# Nanobody variants against a bacterial endonuclease

The target is a bacterial endonuclease, or possibly one domain of it. The binder is a nanobody (VHH) of 114 residues. Structures and outcomes alike were computed, not measured, so whether any of these designs really binds is unknown.

Target sequence: MEFSRDDLNEAKRQIDSTLHKLRETIKTFESKENQGRYKSQITLARRRVKAFEIANYLIENELKS

Starting nanobody sequence: QVQLQESGGGLVQAGGSLRLSCAASGSISSSDPMGWYRQAPGKQREFVAISLEESTIYAGSVKGRFTISRDNAKNTVYLQMNSLEPEDTAVYYCNVRSKKARYWGQGTQVTVSA

Modelled complex:
Amino acid sequence: MEFSRDDLNEAKRQIDSTLHKLRETIKTFESKENQGRYKSQITLARRRVKAFEIANYLIENELKS
Amino acid sequence: QVQLQESGGGLVQAGGSLRLSCAASGSISSSDPMGWYRQAPGKQREFVAISLEESTIYAGSVKGRFTISRDNAKNTVYLQMNSLEPEDTAVYYCNVRSKKARYWGQGTQVTVSA
């Protein structure tokens, strides 16, 4: 492992915070009656959620290996 | 301590389908990744699919043919395997990554005959 456990834990904390905000943004856009208006924003946010979930998975693997 | 029990393996003809199940007992969260790996004779274990908190990821060789799903009420993950090919023949292992550790099942054999 090239990175310290403290750096990996901090990275995970920052990613978790960002994921929370992205998920709340998606919920807000999906709750609007005219959510079709926000379709591209929802799609981008979901792509970012997936990317960050992958990153968290890889970080957790390093922390638990 | 987490224990994993796979089921649903067996013998199937090419082009057929199987559905694997993996039930977890013990302390896991719905946000703990659960998934499937496989190992063919003489090969290294390889990634198949994983269910993350809200996303699913597939190995390129199974994308479009396999579907992972999760029942959080039962702490169970499923792998629906369609359009099976002889190259899918392997022991399929369930995996969960809890906050404490990674856990593996004992595996279930899937054999795809021509």

Residues are numbered sequentially along each chain shown, not by an antibody scheme. Some numbers occur in both chains, so each residue is assigned to its chain below.

## The site

In the starting model, the nanobody sat on a helical face of the target and reached a loop at its end. The target's Y57 was the central aromatic contact, touched by binder P33 (CDR1), I50 and L52 (CDR2) and R97 (CDR3), and hydrogen-bonded by Y37 (framework) and R102 (CDR3). Nearby, the target offered the nonpolar I54, the acidic E53 and E60, and the basic R23, K50 and K64.

Binder CDR2 was the busiest loop. Its E53 and E54 formed salt bridges with target R23, but both also lay near the target's own E53, a like charge. Binder S55 packed against target K50 and hydrogen-bonded to target E53 through both backbone and side chain. Binder I57 lay against target K50 and I54. In CDR3, R97 also contacted target E60, N61 and K64, while the backbone of K99 hydrogen-bonded to K64.

This starting nanobody was the first reference. A variant replaced it only when it was predicted to be better.

## E53L/T56N

This variant changed two neighboring CDR2 residues and was inferior by the score. In the reference, binder E53 paired with target R23 while sitting near the like charge of target E53, and binder T56 made only slight contact with target K50. With L53 and N56, the model no longer gave a dependable binding pose. Leucine cannot form a salt bridge, which may have contributed, but the two substitutions were not separated. The reference was unchanged.

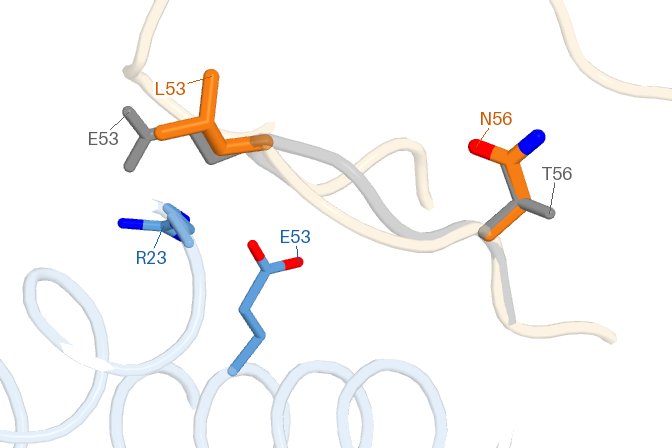
E53L/T56N laid onto the reference pose, with target R23 and E53. In every panel, a dashed line is a polar contact in that particular model; the discussion ignores those that don't recur across predictions.

## S55N/R97K

One substitution fell in CDR2 and the other in CDR3, and together they were predicted to be harmful. S55 had packed on target K50 and hydrogen-bonded to target E53; R97 had spanned target Y57, E60, N61 and K64. Neither set of contacts could be assigned reliably in the variant. K97 kept the positive charge near target K64, and N55 was bulkier than serine, but the pair does not show which change mattered. The reference stayed in place.

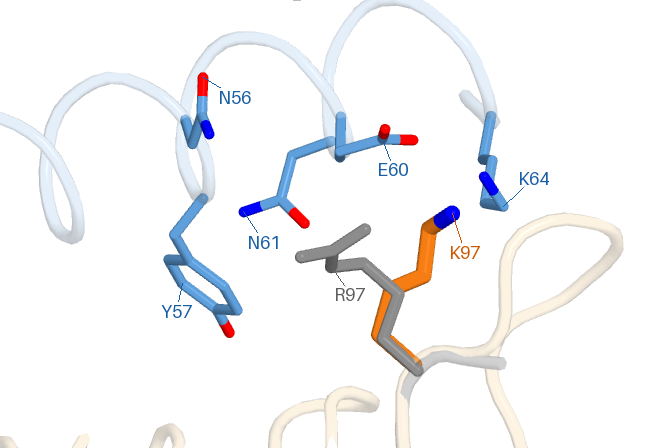
R97K laid onto the reference pose, near target Y57, E60, N61 and K64.

## L52N/S98D

The combination of a CDR2 and a CDR3 substitution was predicted to destabilize the complex. L52 had covered target E53, I54 and Y57, whereas S98 had only grazed target K64. The variant had no trustworthy pose. Asparagine is polar and probably suited the nonpolar part of this patch less well than leucine. An acidic D98 might have been expected to favor basic K64, but any such benefit did not rescue the pair. The reference was retained.

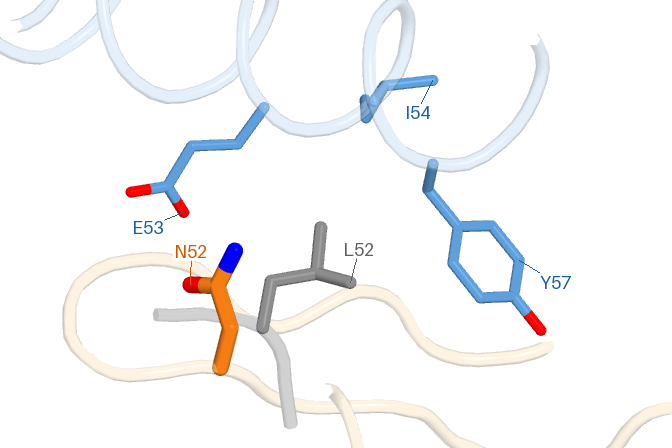
L52N laid onto the reference pose, with target E53, I54 and Y57.

## I57L

Swapping one aliphatic side chain for another at this CDR2 position was predicted to be harmless, with no meaningful change in rank. I57 had touched target K50 and I54; L57 kept the contact with I54 but not the one with K50. Preserving a nonpolar side chain beside I54 may have been enough to hold the result level. The reference was not replaced.

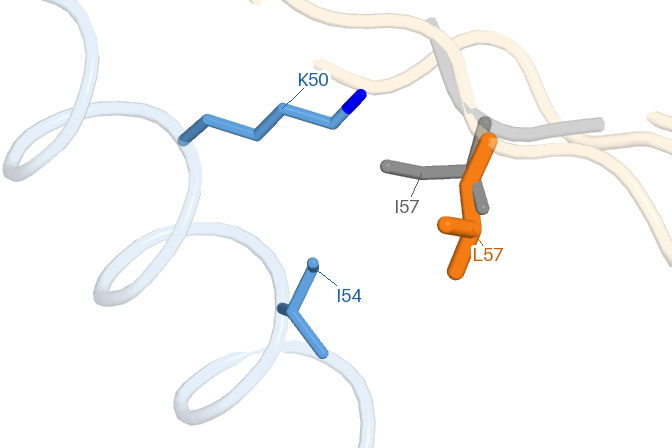
I57L beside target K50 and I54.

## L52Q

Tested alone, this CDR2 substitution was inferior by the score. The leucine had rested against target E53, I54 and Y57, and with Q52 the model lost confidence in where the nanobody sat. Glutamine is similar in length to leucine but polar, so the likely cost was a poorer match to I54 and Y57. Here the effect belongs to position 52 alone. The reference remained the starting design.

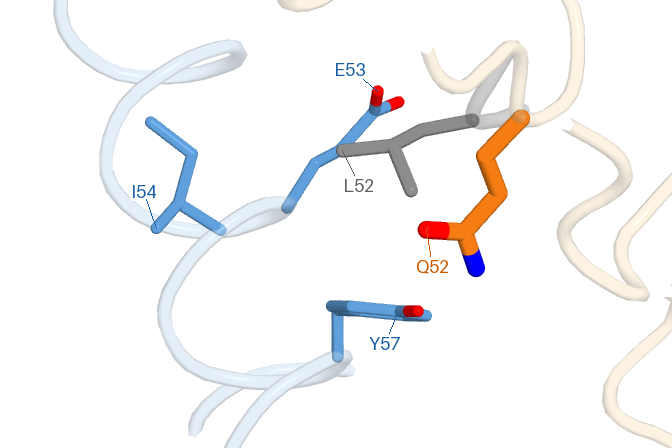
L52Q laid onto the reference pose, with target E53, I54 and Y57.

## S55T/S98F

Threonine in CDR2 and phenylalanine in CDR3 were together predicted to be harmful. S55 had contacted target K50 and hydrogen-bonded to target E53, while S98 had made only marginal contact with K64. No reliable pose emerged for the variant. T55 retained a hydroxyl group, whereas F98 introduced a large aromatic group, so the bulk at 98 is a plausible suspect, though not an isolated one. The reference did not change.

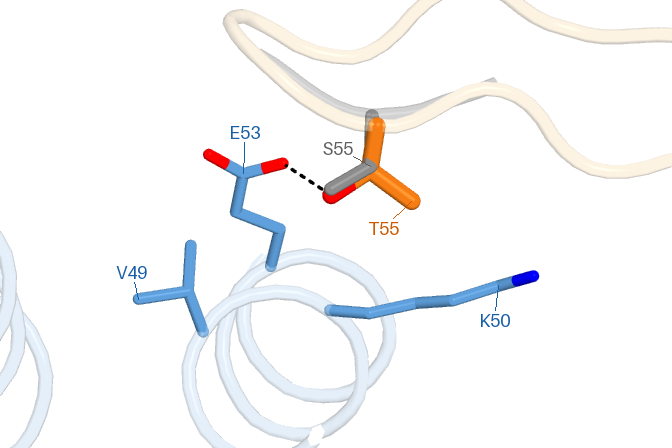
S55T near target V49, K50 and E53.

## I57V

This single CDR2 substitution was predicted to be helpful, and the variant became the new reference. I57 had contacted target K50 and I54; the smaller V57 kept only the I54 contact. The contacts do not explain the gain, since I57L showed the same loss of K50 contact without improving. What can be said is that a compact nonpolar side chain suited the model here. V57 was carried forward.

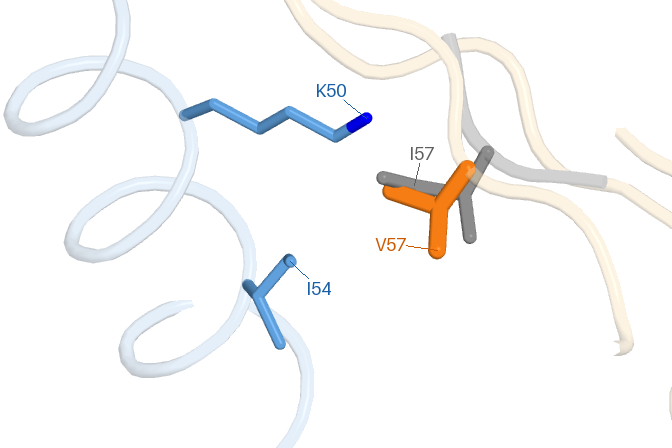
I57V beside target K50 and I54.

## S55F

Phenylalanine at this CDR2 position was predicted to destabilize the complex strongly. In the reference, S55 packed on target K50 and hydrogen-bonded to target E53 through its backbone and side chain. The F55 model offered no believable arrangement at the site. Phenylalanine is much larger than serine and has no hydroxyl group, so both crowding and the lost hydrogen bond are plausible causes. Because this was a single substitution, the penalty belongs to position 55. The I57V design remained the reference.

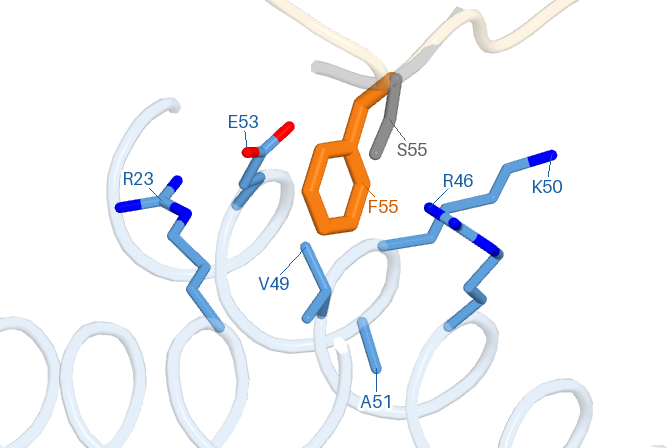
S55F laid onto the reference pose, with target R23, R46, V49, K50, A51 and E53.

## E53P/T56L

This CDR2 pair was superior by the score and became the new reference. Binder E53 had formed a salt bridge with target R23 while facing the like charge of target E53. P53 gave up the salt bridge and packed against target E53 instead. At position 56, the backbone hydrogen bond to target K50 survived the change to leucine. Elsewhere, binder R97 lost its packing on target N61.

Removing a negative charge near target E53 may have helped. That cannot be sufficient by itself, because E53L/T56N removed the same charge and did worse. The pair leaves the individual contributions of P53 and L56 open; both were carried forward with V57.

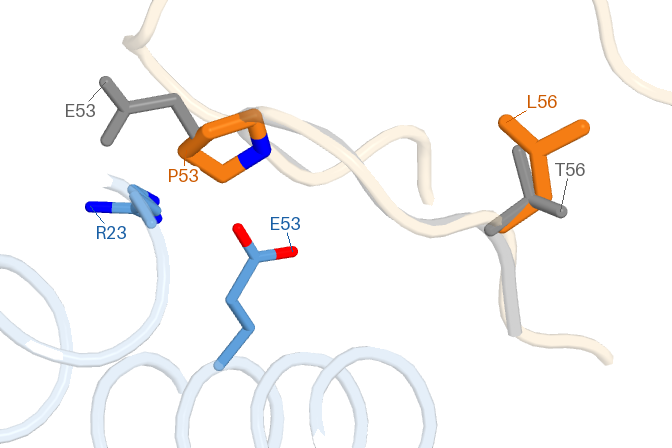
E53P/T56L, with target R23 and E53.

## S98T

This CDR3 substitution was predicted to be harmless, leaving the rank essentially level. S98 had no steady contact with the target in the current reference, and T98 made only a fleeting one with K64. Serine and threonine are both small and carry a hydroxyl group, which fits the lack of effect. The reference was kept.

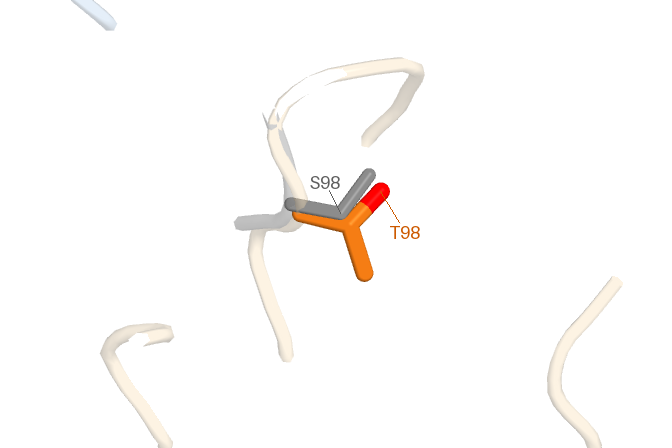
S98T in CDR3, with no target residue close enough to be drawn.

## L52I/S55G

Together, these CDR2 substitutions were predicted to be severely harmful. L52 had covered target E53, I54 and Y57, and S55 had packed on target K50 and hydrogen-bonded to target E53. The variant did not yield a dependable pose. Glycine has no side chain to replace serine's hydrogen bond, which may account for part of the loss. Isoleucine is still nonpolar, but its own effect cannot be read from this pair. The reference was unaffected.

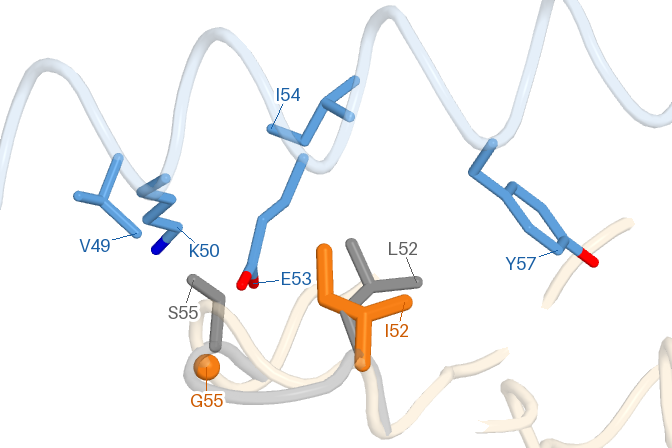
L52I/S55G laid onto the reference pose, with target V49, K50, E53, I54 and Y57.

## L52M

This single substitution was inferior by the score, and by a wide margin. M52 packed on the same three target residues as L52: E53, I54 and Y57. The differences appeared next door. Binder E54 lost its packing and salt bridge with target R23 and lay instead against R46, V49 and K50, while S55 lost its packing on K50. Losing the pairing of opposite charges is a plausible reason for the drop. A nonpolar side chain at 52 was therefore not enough to preserve the interface. L52 stayed in the reference.

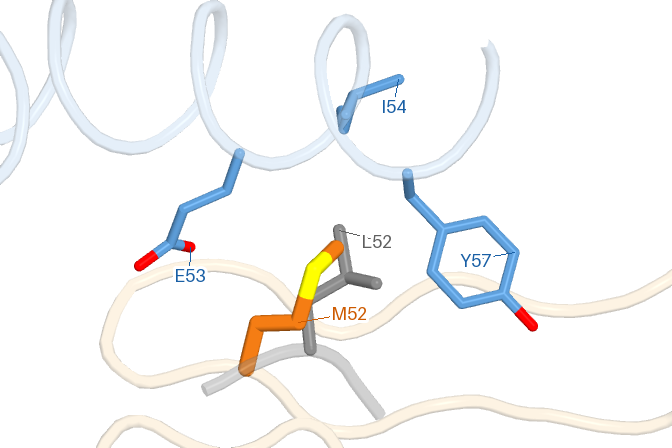
L52M with target E53, I54 and Y57.

## I50P/L56D

This CDR2 pair was predicted to destabilize the complex greatly. I50 had packed on target Y57, and L56 had supplied a backbone hydrogen bond to target K50. Neither contact could be recovered with confidence. Proline restricts the backbone and is smaller than isoleucine, so a disturbed loop is one possible explanation. D56 placed an acidic group near basic K50, yet this did not compensate. The two effects remain tangled, and the reference stood.

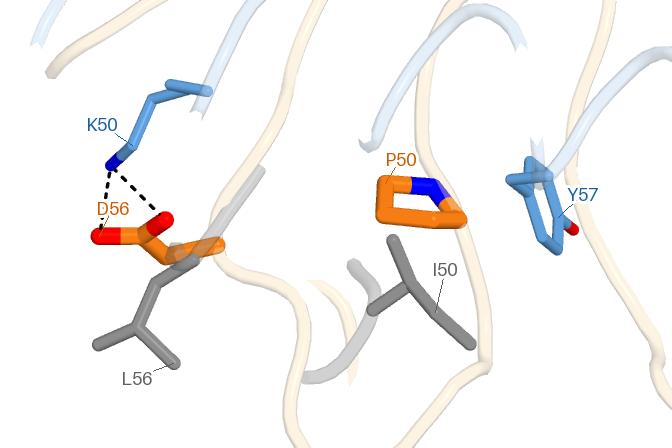
I50P/L56D, with target K50 and Y57.

## S55T/R97S

Substitutions in CDR2 and CDR3 were jointly predicted to be harmless, with no real shift in rank. T55 reproduced the contacts of S55: packing on target K50 and both hydrogen bonds to target E53. R97 had packed on E60 and K64 and hydrogen-bonded to N61, but S97 made only slight contacts with Y57, N61 and K64.

Other contacts shifted too. The backbone of S98 gained a hydrogen bond to K64 as that of K99 lost one; R102 gained packing and a hydrogen bond at N61; and L56 lost its backbone hydrogen bond to K50. These gains and losses may have balanced. The reference was not updated.

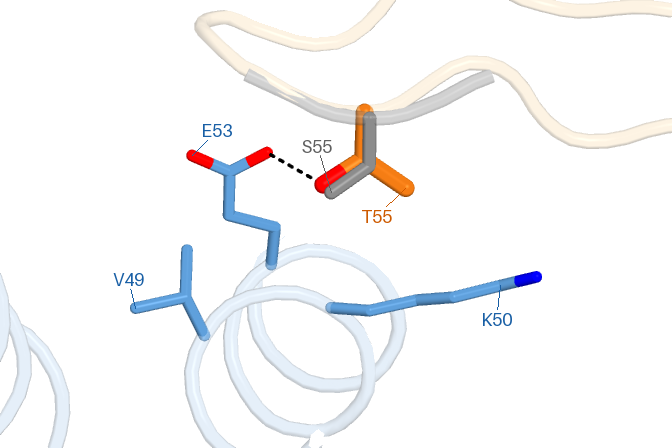
S55T with target V49, K50 and E53.

## P33I/S55Q

This variant joined a CDR1 substitution to one in CDR2 and was far inferior by the score. P33 had packed on target Y57, while S55 had held its place between target K50 and E53. The model could not position the variant reliably. Glutamine is longer than serine and may have been too large for the space at 55. I33 remained nonpolar, but its separate effect is unknown. The reference was left as it was.

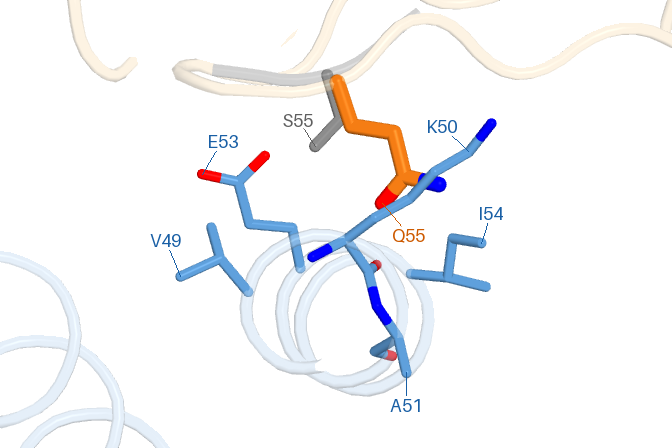
S55Q laid onto the reference pose, with target V49, K50, A51, E53 and I54.

## R97L/R102K

This CDR3 pair was predicted to stabilize the complex further and became the new reference. R97 had packed on target E60 and K64 and hydrogen-bonded to N61. L97 gave up that hydrogen bond but packed on Y57, E60, N61 and K64. R102 had made only light contact with Y57 and N61, while K102 hydrogen-bonded to N61 and packed on K64. The backbone of S98 also gained a hydrogen bond to K64.

Taking a positive charge away from position 97, close to basic K64, may have helped, alongside the broader nonpolar contact. The pair does not divide the credit between L97 and K102. Both were carried forward with P53, L56 and V57.

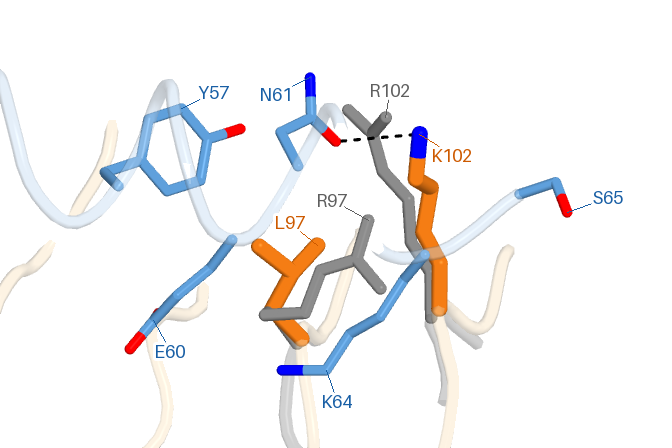
R97L/R102K, with target Y57, E60, N61, K64 and S65.

## S98T in the updated reference

Repeated in the new CDR3 setting, S98T was again predicted to be harmless, with the rank about level. The backbone of residue 98 hydrogen-bonded to target K64 whether the side chain was serine or threonine. Since the contact came from the backbone, this modest side-chain change would be expected to matter little. S98 remained in the reference.

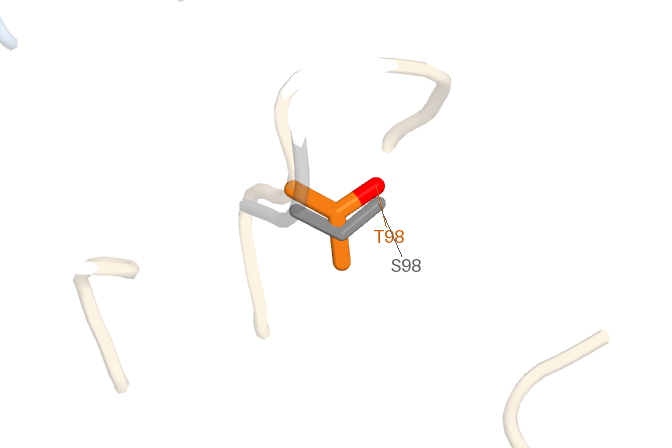
S98T in the updated CDR3, with no target residue close enough to be drawn.

## L52K/S55K

Placing two lysines in CDR2 was predicted to be highly harmful. L52 had packed on target E53, I54 and Y57; S55 had packed on K50 and hydrogen-bonded to target E53. The variant lost any convincing pose. Although lysine could in principle attract acidic E53, the added positive charges also lay near basic K50, and K52 replaced a nonpolar side chain. Either could have contributed. The reference again held.

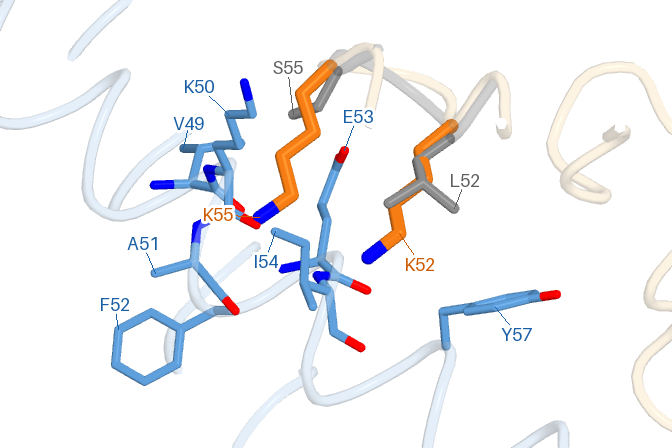
L52K/S55K laid onto the reference pose, with target V49, K50, A51, F52, E53, I54 and Y57.

## The final design

The best design overall was the R97L/R102K variant, which also carried I57V and E53P/T56L. It was predicted to be far better than the starting nanobody, with a confidently modelled interface.

Final nanobody sequence: QVQLQESGGGLVQAGGSLRLSCAASGSISSSDPMGWYRQAPGKQREFVAISLPESLVYAGSVKGRFTISRDNAKNTVYLQMNSLEPEDTAVYYCNVLSKKAKYWGQGTQVTVSA

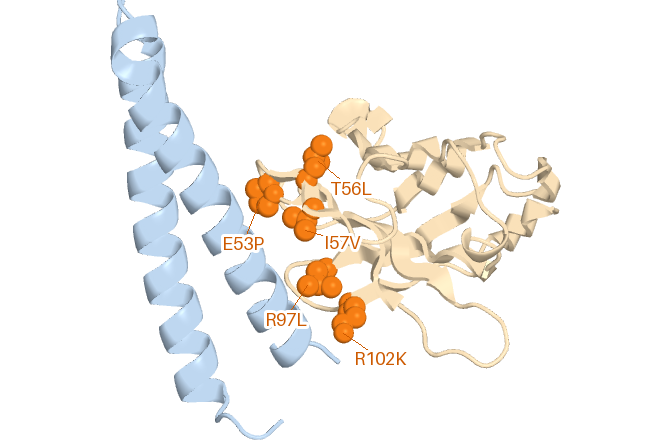
The whole final complex, with the target pale blue, the binder pale orange and the changed side chains as orange spheres.

## What this target wants from a binder

The predictions favor a nonpolar CDR2 centered on target I54 and Y57. L52 is the clearest requirement: glutamine and methionine each failed alone, and every pair that changed this residue also failed. Position 57 favors a small aliphatic side chain, with valine ahead of isoleucine and leucine about level with isoleucine. P33 and I50 also pack on Y57, but each was changed only within a failed pair, so their individual importance is less certain.

Next to that patch, position 55 needs a small side chain with a hydroxyl group, able to fit by target K50 and hydrogen-bond to E53. Serine is the safest choice. Threonine kept these contacts in one level pair, though another pair containing it failed. Phenylalanine failed alone, and the pairs containing asparagine, glycine, glutamine or lysine all did worse. Binder E54 was never substituted, but its salt bridge with target R23 is worth protecting, as the L52M result suggests.

Proline at 53 and leucine at 56 worked as a pair; neither has been shown to help alone. In CDR3, leucine at 97 and lysine at 102 were likewise favored together, contacting the stretch from Y57 to K64. Serine or threonine serves at 98, where the useful contact comes from the backbone.

The main things to avoid are polar or charged replacements at 52, bulk at 55, and the assumption that a similar side chain will behave the same way. L52M kept its own contacts and still disrupted its neighbors.